# Designing a nanobody against ADP-ribosylation/crystallin J1

The target is bacterial ADP-ribosylation/crystallin J1: MSPTEDTLTLWRPVGPKELELIQQSGMRAFPPRLPDQPIFYPVLTEDYAIKIARDWNVPASGAGFVTRFEVKRDFIAKYDVQEAGGRSHLEYWIPAEDLDAFNAAIAGPIEVVRRFP

The starting nanobody, numbered sequentially along its chain, is: QVQLQESGGGLVQPGGSLRLSCAASGFTFYDNLMSWVRQAPGEGREWVSYIIRHSGKAYYARSVKGRFTIARDNVKNTLYLLMDSLKSDDTAVYYCARIQPGLHDFPEGYHWGQGTQVTVSS

Structure prediction before any mutation:
Amino acid sequence: MSPTEDTLTLWRPVGPKELELIQQSGMRAFPPRLPDQPIFYPVLTEDYAIKIARDWNVPASGAGFVTRFEVKRDFIAKYDVQEAGGRSHLEYWIPAEDLDAFNAAIAGPIEVVRRFP
Amino acid sequence: QVQLQESGGGLVQPGGSLRLSCAASGFTFYDNLMSWVRQAPGEGREWVSYIIRHSGKAYYARSVKGRFTIARDNVKNTLYLLMDSLKSDDTAVYYCARIQPGLHDFPEGYHWGQGTQVTVSS
Repeated sequence: MSPTEDTLTLWRPVGPKELELIQQSGMRAFPPRLPDQPIFYPVLTEDYAIKIARDWNVPASGAGFVTRFEVKRDFIAKYDVQEAGGRSHLEYWIPAEDLDAFNAAIAGPIEVVRRFP
Repeated sequence: QVQLQESGGGLVQPGGSLRLSCAASGFTFYDNLMSWVRQAPGEGREWVSYIIRHSGKAYYARSVKGRFTIARDNVKNTLYLLMDSLKSDDTAVYYCARIQPGLHDFPEGYHWGQGTQVTVSS
């Protein structure tokens, strides 16, 4: 890919309902958080997203999907990387109120790269 | 066993102030995301504020930004919510919560206290 685009690759595990909403956006945006969900959680490795999709989304909703997307680096630089239970579990904590701005900073499409079961 | 005990609620007039406290035990407090969530009468729960680890970086819902301050004391394992300029819309039960990172979409990632009532009434 061209080095002229300054982006960071991120992943997000989702269930079927969230994927449907992503599809309704034309694969361009994540849906708003529910009122009691303060944080949107993109993760920094595919393996971490796979773990969540397989171990949590599948039991909870019957299926799990790993999405992959690019985000503008100058946007994401405003947030700290969070370590959640070890060095292989890296994620961002994006406040729910910032999700519209996050979606606007996504470069290109959101892609499904794994499906479970 | 995870335990969270809120205190400091009460009845105040509009424009008043309160400080809520949450005593935590049964987990490694300083390694966890801590938050305040509230539930107004007849409403669902809504998040109010959260604070990450040692950095003290704090985040607020738009409705409370500039009026509320979240703080944590990692020596005393205590979470605080300092509430200023209270409005009738702030009337709610306030819950202290531990939310496991990566599991916020799942009920199993949430641990709640009993709640403390805040009532703002003239």

All structures and binding effects described here come from computation rather than measurement.

## The CDR3 loop

Binder Leu103 rests against target Trp56, and binder Asp105 forms salt bridges with target Arg12 and Arg33 while lying near the like-charged Glu18. What happens on swapping Leu103 to Tyr and Asp105 to Phe?

Result: The pair is predicted to weaken binding, so the starting design remains the current lead. The variant has no reliable modelled pose. Removing the charge that pairs with the arginines is a plausible cause, but the swaps cannot be judged separately.

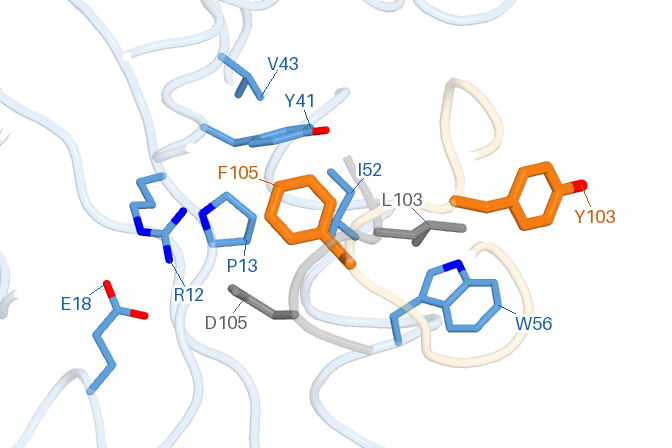
Leu103 to Tyr and Asp105 to Phe, overlaid on the earlier pose, with old side chains gray, new ones orange and target residues, including Arg12, Glu18 and Trp56, blue. Here and below, any dashes link polar atoms that lie close in one sampled model; some don't hold up in repeat predictions, and the text doesn't count them.

Binder Gly102 only grazes target Tyr41, Tyr48, Ile52 and Glu91. How does Gly102 to Trp fare?

Result: The swap is predicted to be tolerated, with no clear gain, and is not kept. Trp102 merely brushes target Tyr48 and Ala84, suggesting room for a large ring but no snug pocket to reward it.

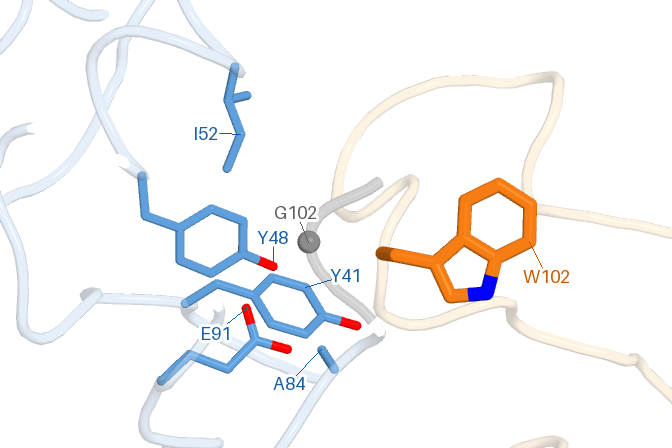
Gly102 to Trp, with target Tyr41, Tyr48, Ile52, Ala84 and Glu91.

Binder Pro101 sits against target Ala84 and Trp93, while binder Phe106 meets target Ile52, Trp56, Asn57 and Ala60. What follows from Pro101 to Lys with Phe106 to Ile?

Result: This variant is expected to be a weaker binder and is set aside. Its placement on the target is uncertain. Either a charge on a nonpolar patch or the loss of an aromatic ring beside target Trp56 could be responsible.

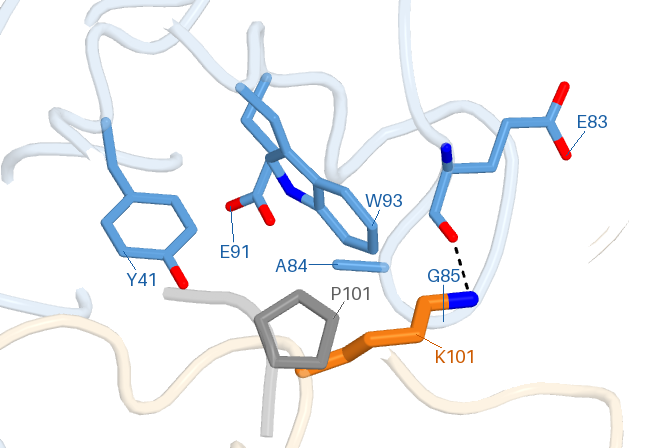
Pro101 to Lys, with target residues including Ala84, Glu91 and Trp93.

What if only the proline beside target Ala84 and Trp93 changes, with binder Pro101 to Arg?

Result: This is a predicted loss, again without a dependable pose, and proline stays. Since the swap stands alone, position 101 itself appears to matter. The compact ring probably fits the target surface and restrains the loop in a way that a long, charged side chain cannot.

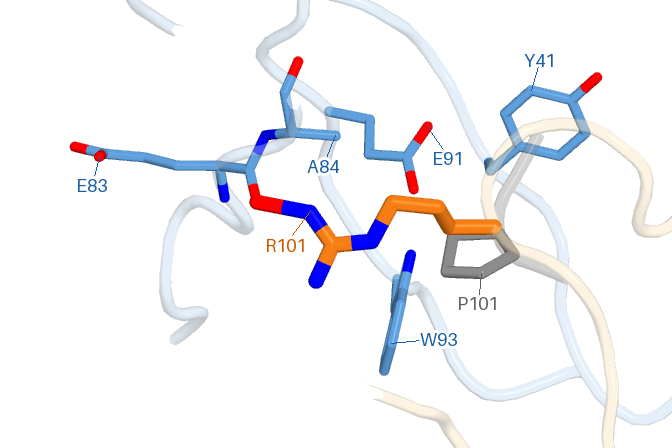
Pro101 to Arg, with target Tyr41, Glu83, Ala84, Glu91 and Trp93.

## CDR2 beside target Pro38 and Trp93

Binder Tyr50 lies against target Pro38 and Ile39, and binder Ile52 against target Trp93. What is the effect of Tyr50 to Lys with Ile52 to Leu?

Result: The swaps are expected to reduce affinity and are dropped. No trustworthy pose emerges. Lysine may be poorly suited to these nonpolar neighbours, and leucine branches differently from isoleucine, so either could contribute.

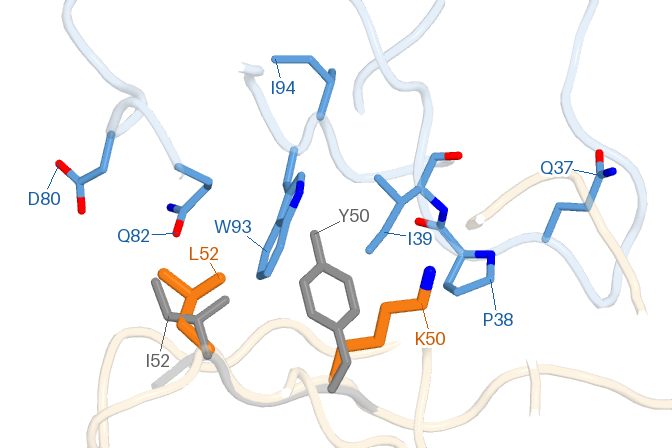
Tyr50 to Lys and Ile52 to Leu, overlaid on the earlier pose, with target residues including Pro38, Ile39 and Trp93.

## The target's arginine patch and its surroundings

Binder Gly102 has only glancing contacts, whereas binder Asp105 pairs with target Arg12 and Arg33. What do Gly102 to Glu and Asp105 to Glu do together?

Result: Predicted binding is about unchanged, and the current lead stands. Glu102 settles against target Tyr48. Glu105 keeps the salt bridges, along with the nearby like charge of target Glu18, so the site seems to accept either length of acidic side chain.

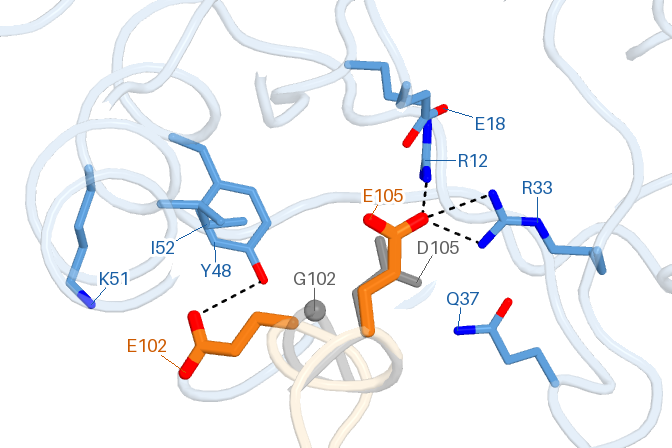
Gly102 to Glu and Asp105 to Glu, with target residues including Arg12, Glu18, Arg33 and Tyr48.

In CDR1, binder Leu33 contacts target Ile39 and Trp93. How does Leu33 to Ile fare alongside Asp105 to Asn, at the binder position facing the arginines?

Result: The combination is predicted to be damaging and is discarded, with no pose firm enough to interpret. Asparagine resembles aspartate in size but cannot form salt bridges. That fits a need for negative charge at 105, although the altered branching at binder position 33 may also cost something.

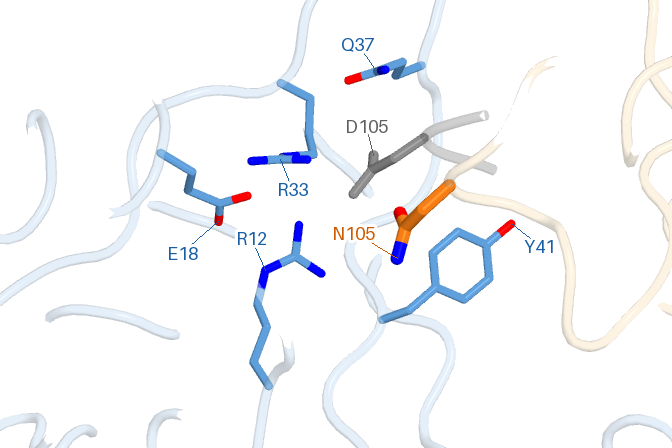
Asp105 to Asn, with target Arg12, Glu18, Arg33, Gln37 and Tyr41.

## Around target Pro38

Binder Gly56 in CDR2 has no persistent target contact, and binder Ile99 in CDR3 just reaches target Pro38 and Tyr41. What comes of Gly56 to Asp with Ile99 to Leu?

Result: The pair is predicted to strengthen binding, and this variant becomes the current lead. Leu99 now rests against target Pro38, while Asp56 finds no steady partner. Binder His104 gains a hydrogen bond to target Glu91, and binder Asp105 meets target Gln37 and is no longer close to Glu18. Leucine may seat CDR3 better, but neither swap is tested alone.

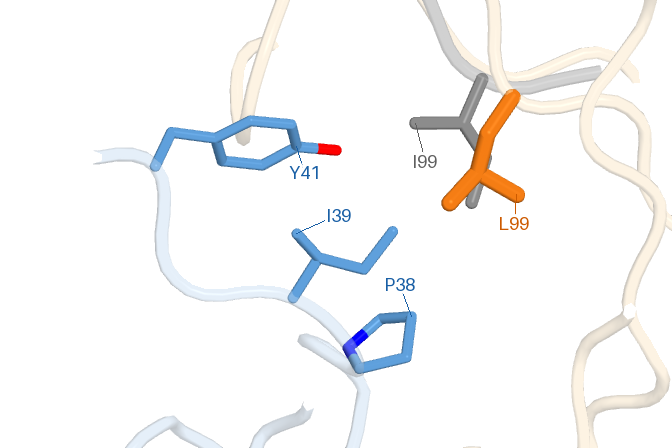
Ile99 to Leu, with target Pro38, Ile39 and Tyr41.

In the current lead, Tyr50 of CDR2 touches target Pro38, Ile39 and Pro95. What does Tyr50 to Val do?

Result: It brings a large predicted gain and is carried forward. Val50 retains only the contact with target Pro38, so the contacts alone do not explain the improvement. One possibility is that a small nonpolar side chain lets the surrounding surfaces fit together more comfortably than the bulky ring does.

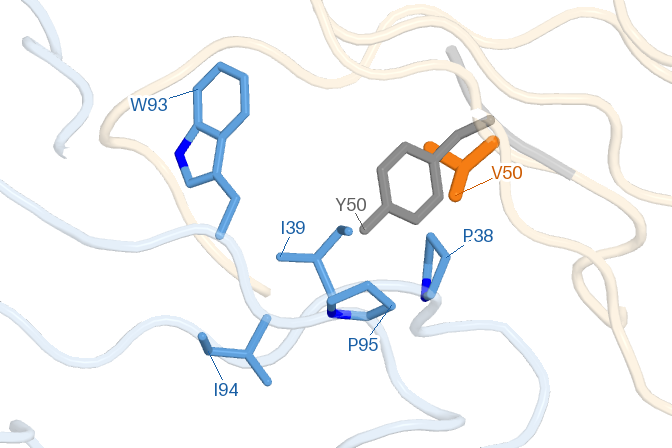
Tyr50 to Val, with target Pro38, Ile39, Trp93, Ile94 and Pro95.

## Around target Trp93 and Trp56

Binder Arg53 in CDR2 hydrogen-bonds to the backbone of target Glu83 and leans on Trp93, while binder Pro101 meets target Ala84 and Trp93. What happens with Arg53 to Ser and Pro101 to Met?

Result: A weaker binder is expected, and neither swap is kept. Ser53 loses the hydrogen bond and only skims target Gln82 and Trp93. Met101 spreads over target Gln82, Glu83, Ala84 and Trp93, but this wider reach apparently fails to offset losing the arginine, the proline's rigidity, or both.

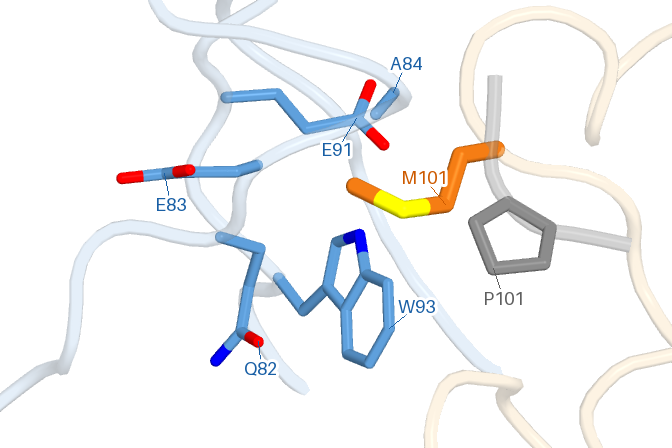
Pro101 to Met, with target Gln82, Glu83, Ala84, Glu91 and Trp93.

Binder Gly102 now lightly touches target Tyr48, Ala84 and Glu91, and binder Phe106 covers target Ile52, Trp56, Asn57 and Ala60. How do Gly102 to Pro and Phe106 to Lys fare?

Result: Together they are predicted to weaken binding, leaving the current lead in place. Pro102 reaches target Ile52 and Trp56, but Lys106 leaves that helical patch and only grazes Gln37. Despite new hydrogen bonds involving the backbone elsewhere in CDR3, binder Pro101 loses target Trp93 and binder Leu33 loses target Ile39. The loop seems to rearrange at the expense of nonpolar contact, which either swap could cause.

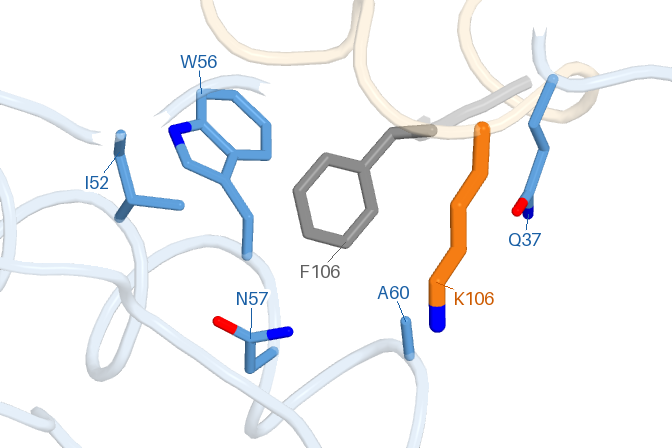
Phe106 to Lys, with target Gln37, Ile52, Trp56, Asn57 and Ala60.

## The CDR1 periphery

Binder Phe29 makes no lasting contact with the target. What is the effect of Phe29 to Val?

Result: The swap is predicted to be tolerated but is not adopted. Val29 also has no steady partner. Elsewhere, binder Gly102 and His104 gain hydrogen bonds to target Glu91 and Trp93 respectively, while some packing against target Pro35, Gln37 and Ile39 disappears. These indirect shifts may roughly cancel.

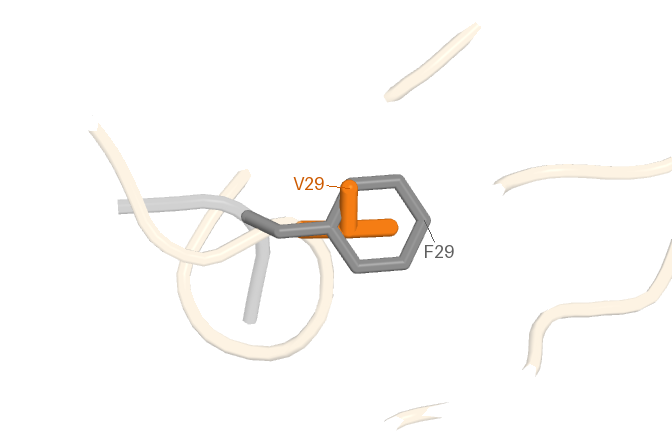
Phe29 to Val, with no target residue near enough to be drawn.

## CDR3 beside target Tyr41 and Trp56

Binder His104 rests on target Tyr41 and hydrogen-bonds to Glu91, and binder Glu108 lies against target Trp56. What follows from His104 to Lys with Glu108 to Trp?

Result: The variant is expected to be a much weaker binder and is rejected. Lys104 keeps target Tyr41 and forms a salt bridge with Glu91, Trp108 meets target Ala60 instead of Trp56, and binder Asp105 loses target Gln37. The new salt bridge may not repay the cost of stripping water from lysine, or the tryptophan may fit poorly.

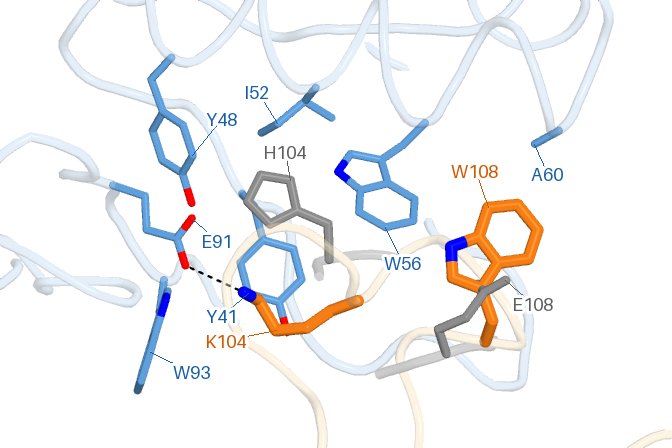
His104 to Lys and Glu108 to Trp, with target residues including Tyr41, Trp56, Ala60 and Glu91.

## The CDR2 face

Binder Val50 touches target Pro38, and binder Arg53 engages target Trp93 and the Glu83 backbone. What do Val50 to Pro and Arg53 to Thr do?

Result: The predicted loss is large, so the current lead is retained. Pro50 contacts target Ile39 instead, and Thr53 has no stable partner. Binder Pro101 and Glu108 also lose target Trp93 and Trp56 respectively. Proline may distort the binder's strand, and removing Arg53 may release an anchor, but their shares are unknown.

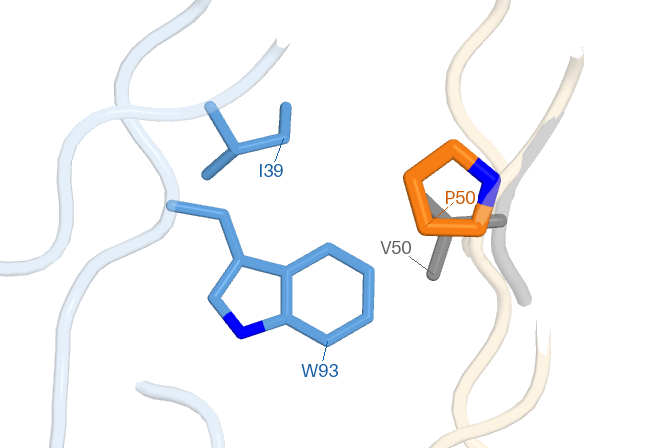
Val50 to Pro, with the earlier binder overlaid on the new pose beside target Ile39 and Trp93.

With binder Val50 against target Pro38 and binder Ile52 against target Trp93, what comes of Val50 to Ile plus Ile52 to Leu?

Result: These swaps are expected to reduce affinity sharply and are not kept. Ile50 touches target Pro38 and Ile39, and Leu52 still meets target Trp93. However, binder framework residue Glu46 loses target Pro35, and binder Glu108 loses target Trp56. Such modest changes hardly explain the size of the effect, though this face may be sensitive to bulk and branching.

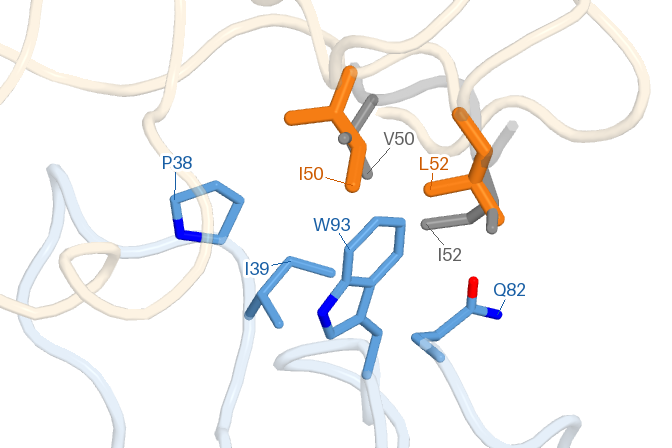
Val50 to Ile and Ile52 to Leu, with target Pro38, Ile39, Gln82 and Trp93.

## CDR1 and the surface around target Tyr41

Binder Phe29 has no steady target partner, while binder His104 contacts target Tyr41 and hydrogen-bonds to Glu91. How does Phe29 to Leu fare with His104 to Ile?

Result: The pair is predicted to be advantageous and joins the current lead. Leu29 remains without a partner, while Ile104 gives up the hydrogen bond and nestles among target Ile39, Tyr41 and Trp93. Binder Gly102 gains a backbone hydrogen bond to target Glu91, and binder Asp105 meets target Tyr41, although binder Leu33 and Glu46 lose target Ile39 and Pro35 respectively. A better nonpolar fit at 104 is a likely reason, but a contribution from Leu29 cannot be excluded.

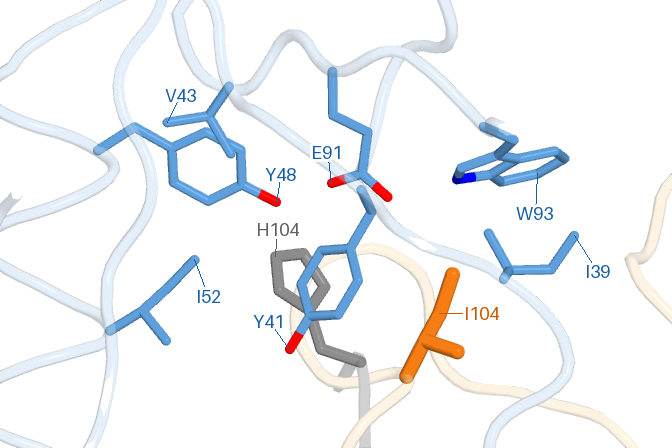
His104 to Ile, with target residues including Ile39, Tyr41, Glu91 and Trp93.

## The whole interface

The best design overall is: QVQLQESGGGLVQPGGSLRLSCAASGFTLYDNLMSWVRQAPGEGREWVSVIIRHSDKAYYARSVKGRFTIARDNVKNTLYLLMDSLKSDDTAVYYCARLQPGLIDFPEGYHWGQGTQVTVSS

It carries Phe29 to Leu, Tyr50 to Val, Gly56 to Asp, Ile99 to Leu and His104 to Ile. Its interface is modelled with confidence, and it is expected to be a much stronger binder than the starting nanobody.

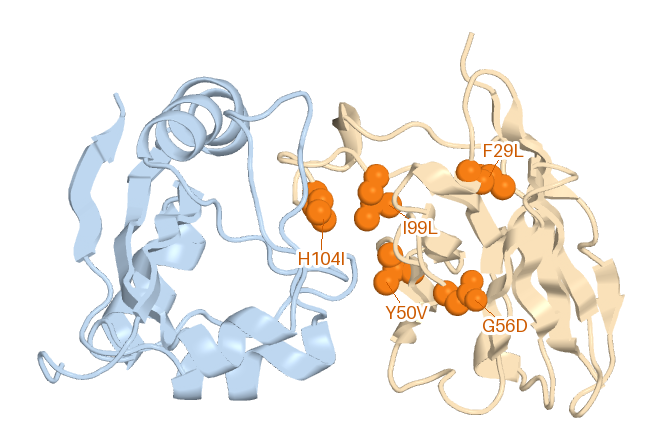
The final complex, with the target pale blue, the binder pale orange and side chains that differ from the start as orange spheres.

The predictions favor closely fitted nonpolar side chains over target Pro38, Ile39, Tyr41 and Trp93. The clearest evidence is for a small valine at binder position 50. Binder Leu99 and Ile104 fit the same pattern, though each arrives with a second swap. Binder Leu33, Ile52, Arg53 and Pro101 surround target Trp93, with Arg53 also hydrogen-bonding to target Gln82 and the Glu83 backbone.

They also favor keeping an acid at binder position 105 for target Arg12 and Arg33, and nonpolar Leu103 and aromatic Phe106 for target Trp56, although this evidence comes from paired swaps. Binder Trp47, Tyr59 and Lys65 meet target Pro35 through Pro38, Pro95 and Glu97 respectively, but are never varied. Binder positions 29 and 102 allow some latitude.

On the binder, the predictions argue against replacing Pro101 and, less directly, against neutralizing position 105, shortening Arg53, swapping Ile52 to Leu, or placing lysine at 50, 104 or 106. Position 50 appears best left as valine, since the variants carrying proline or even isoleucine there are large predicted losses.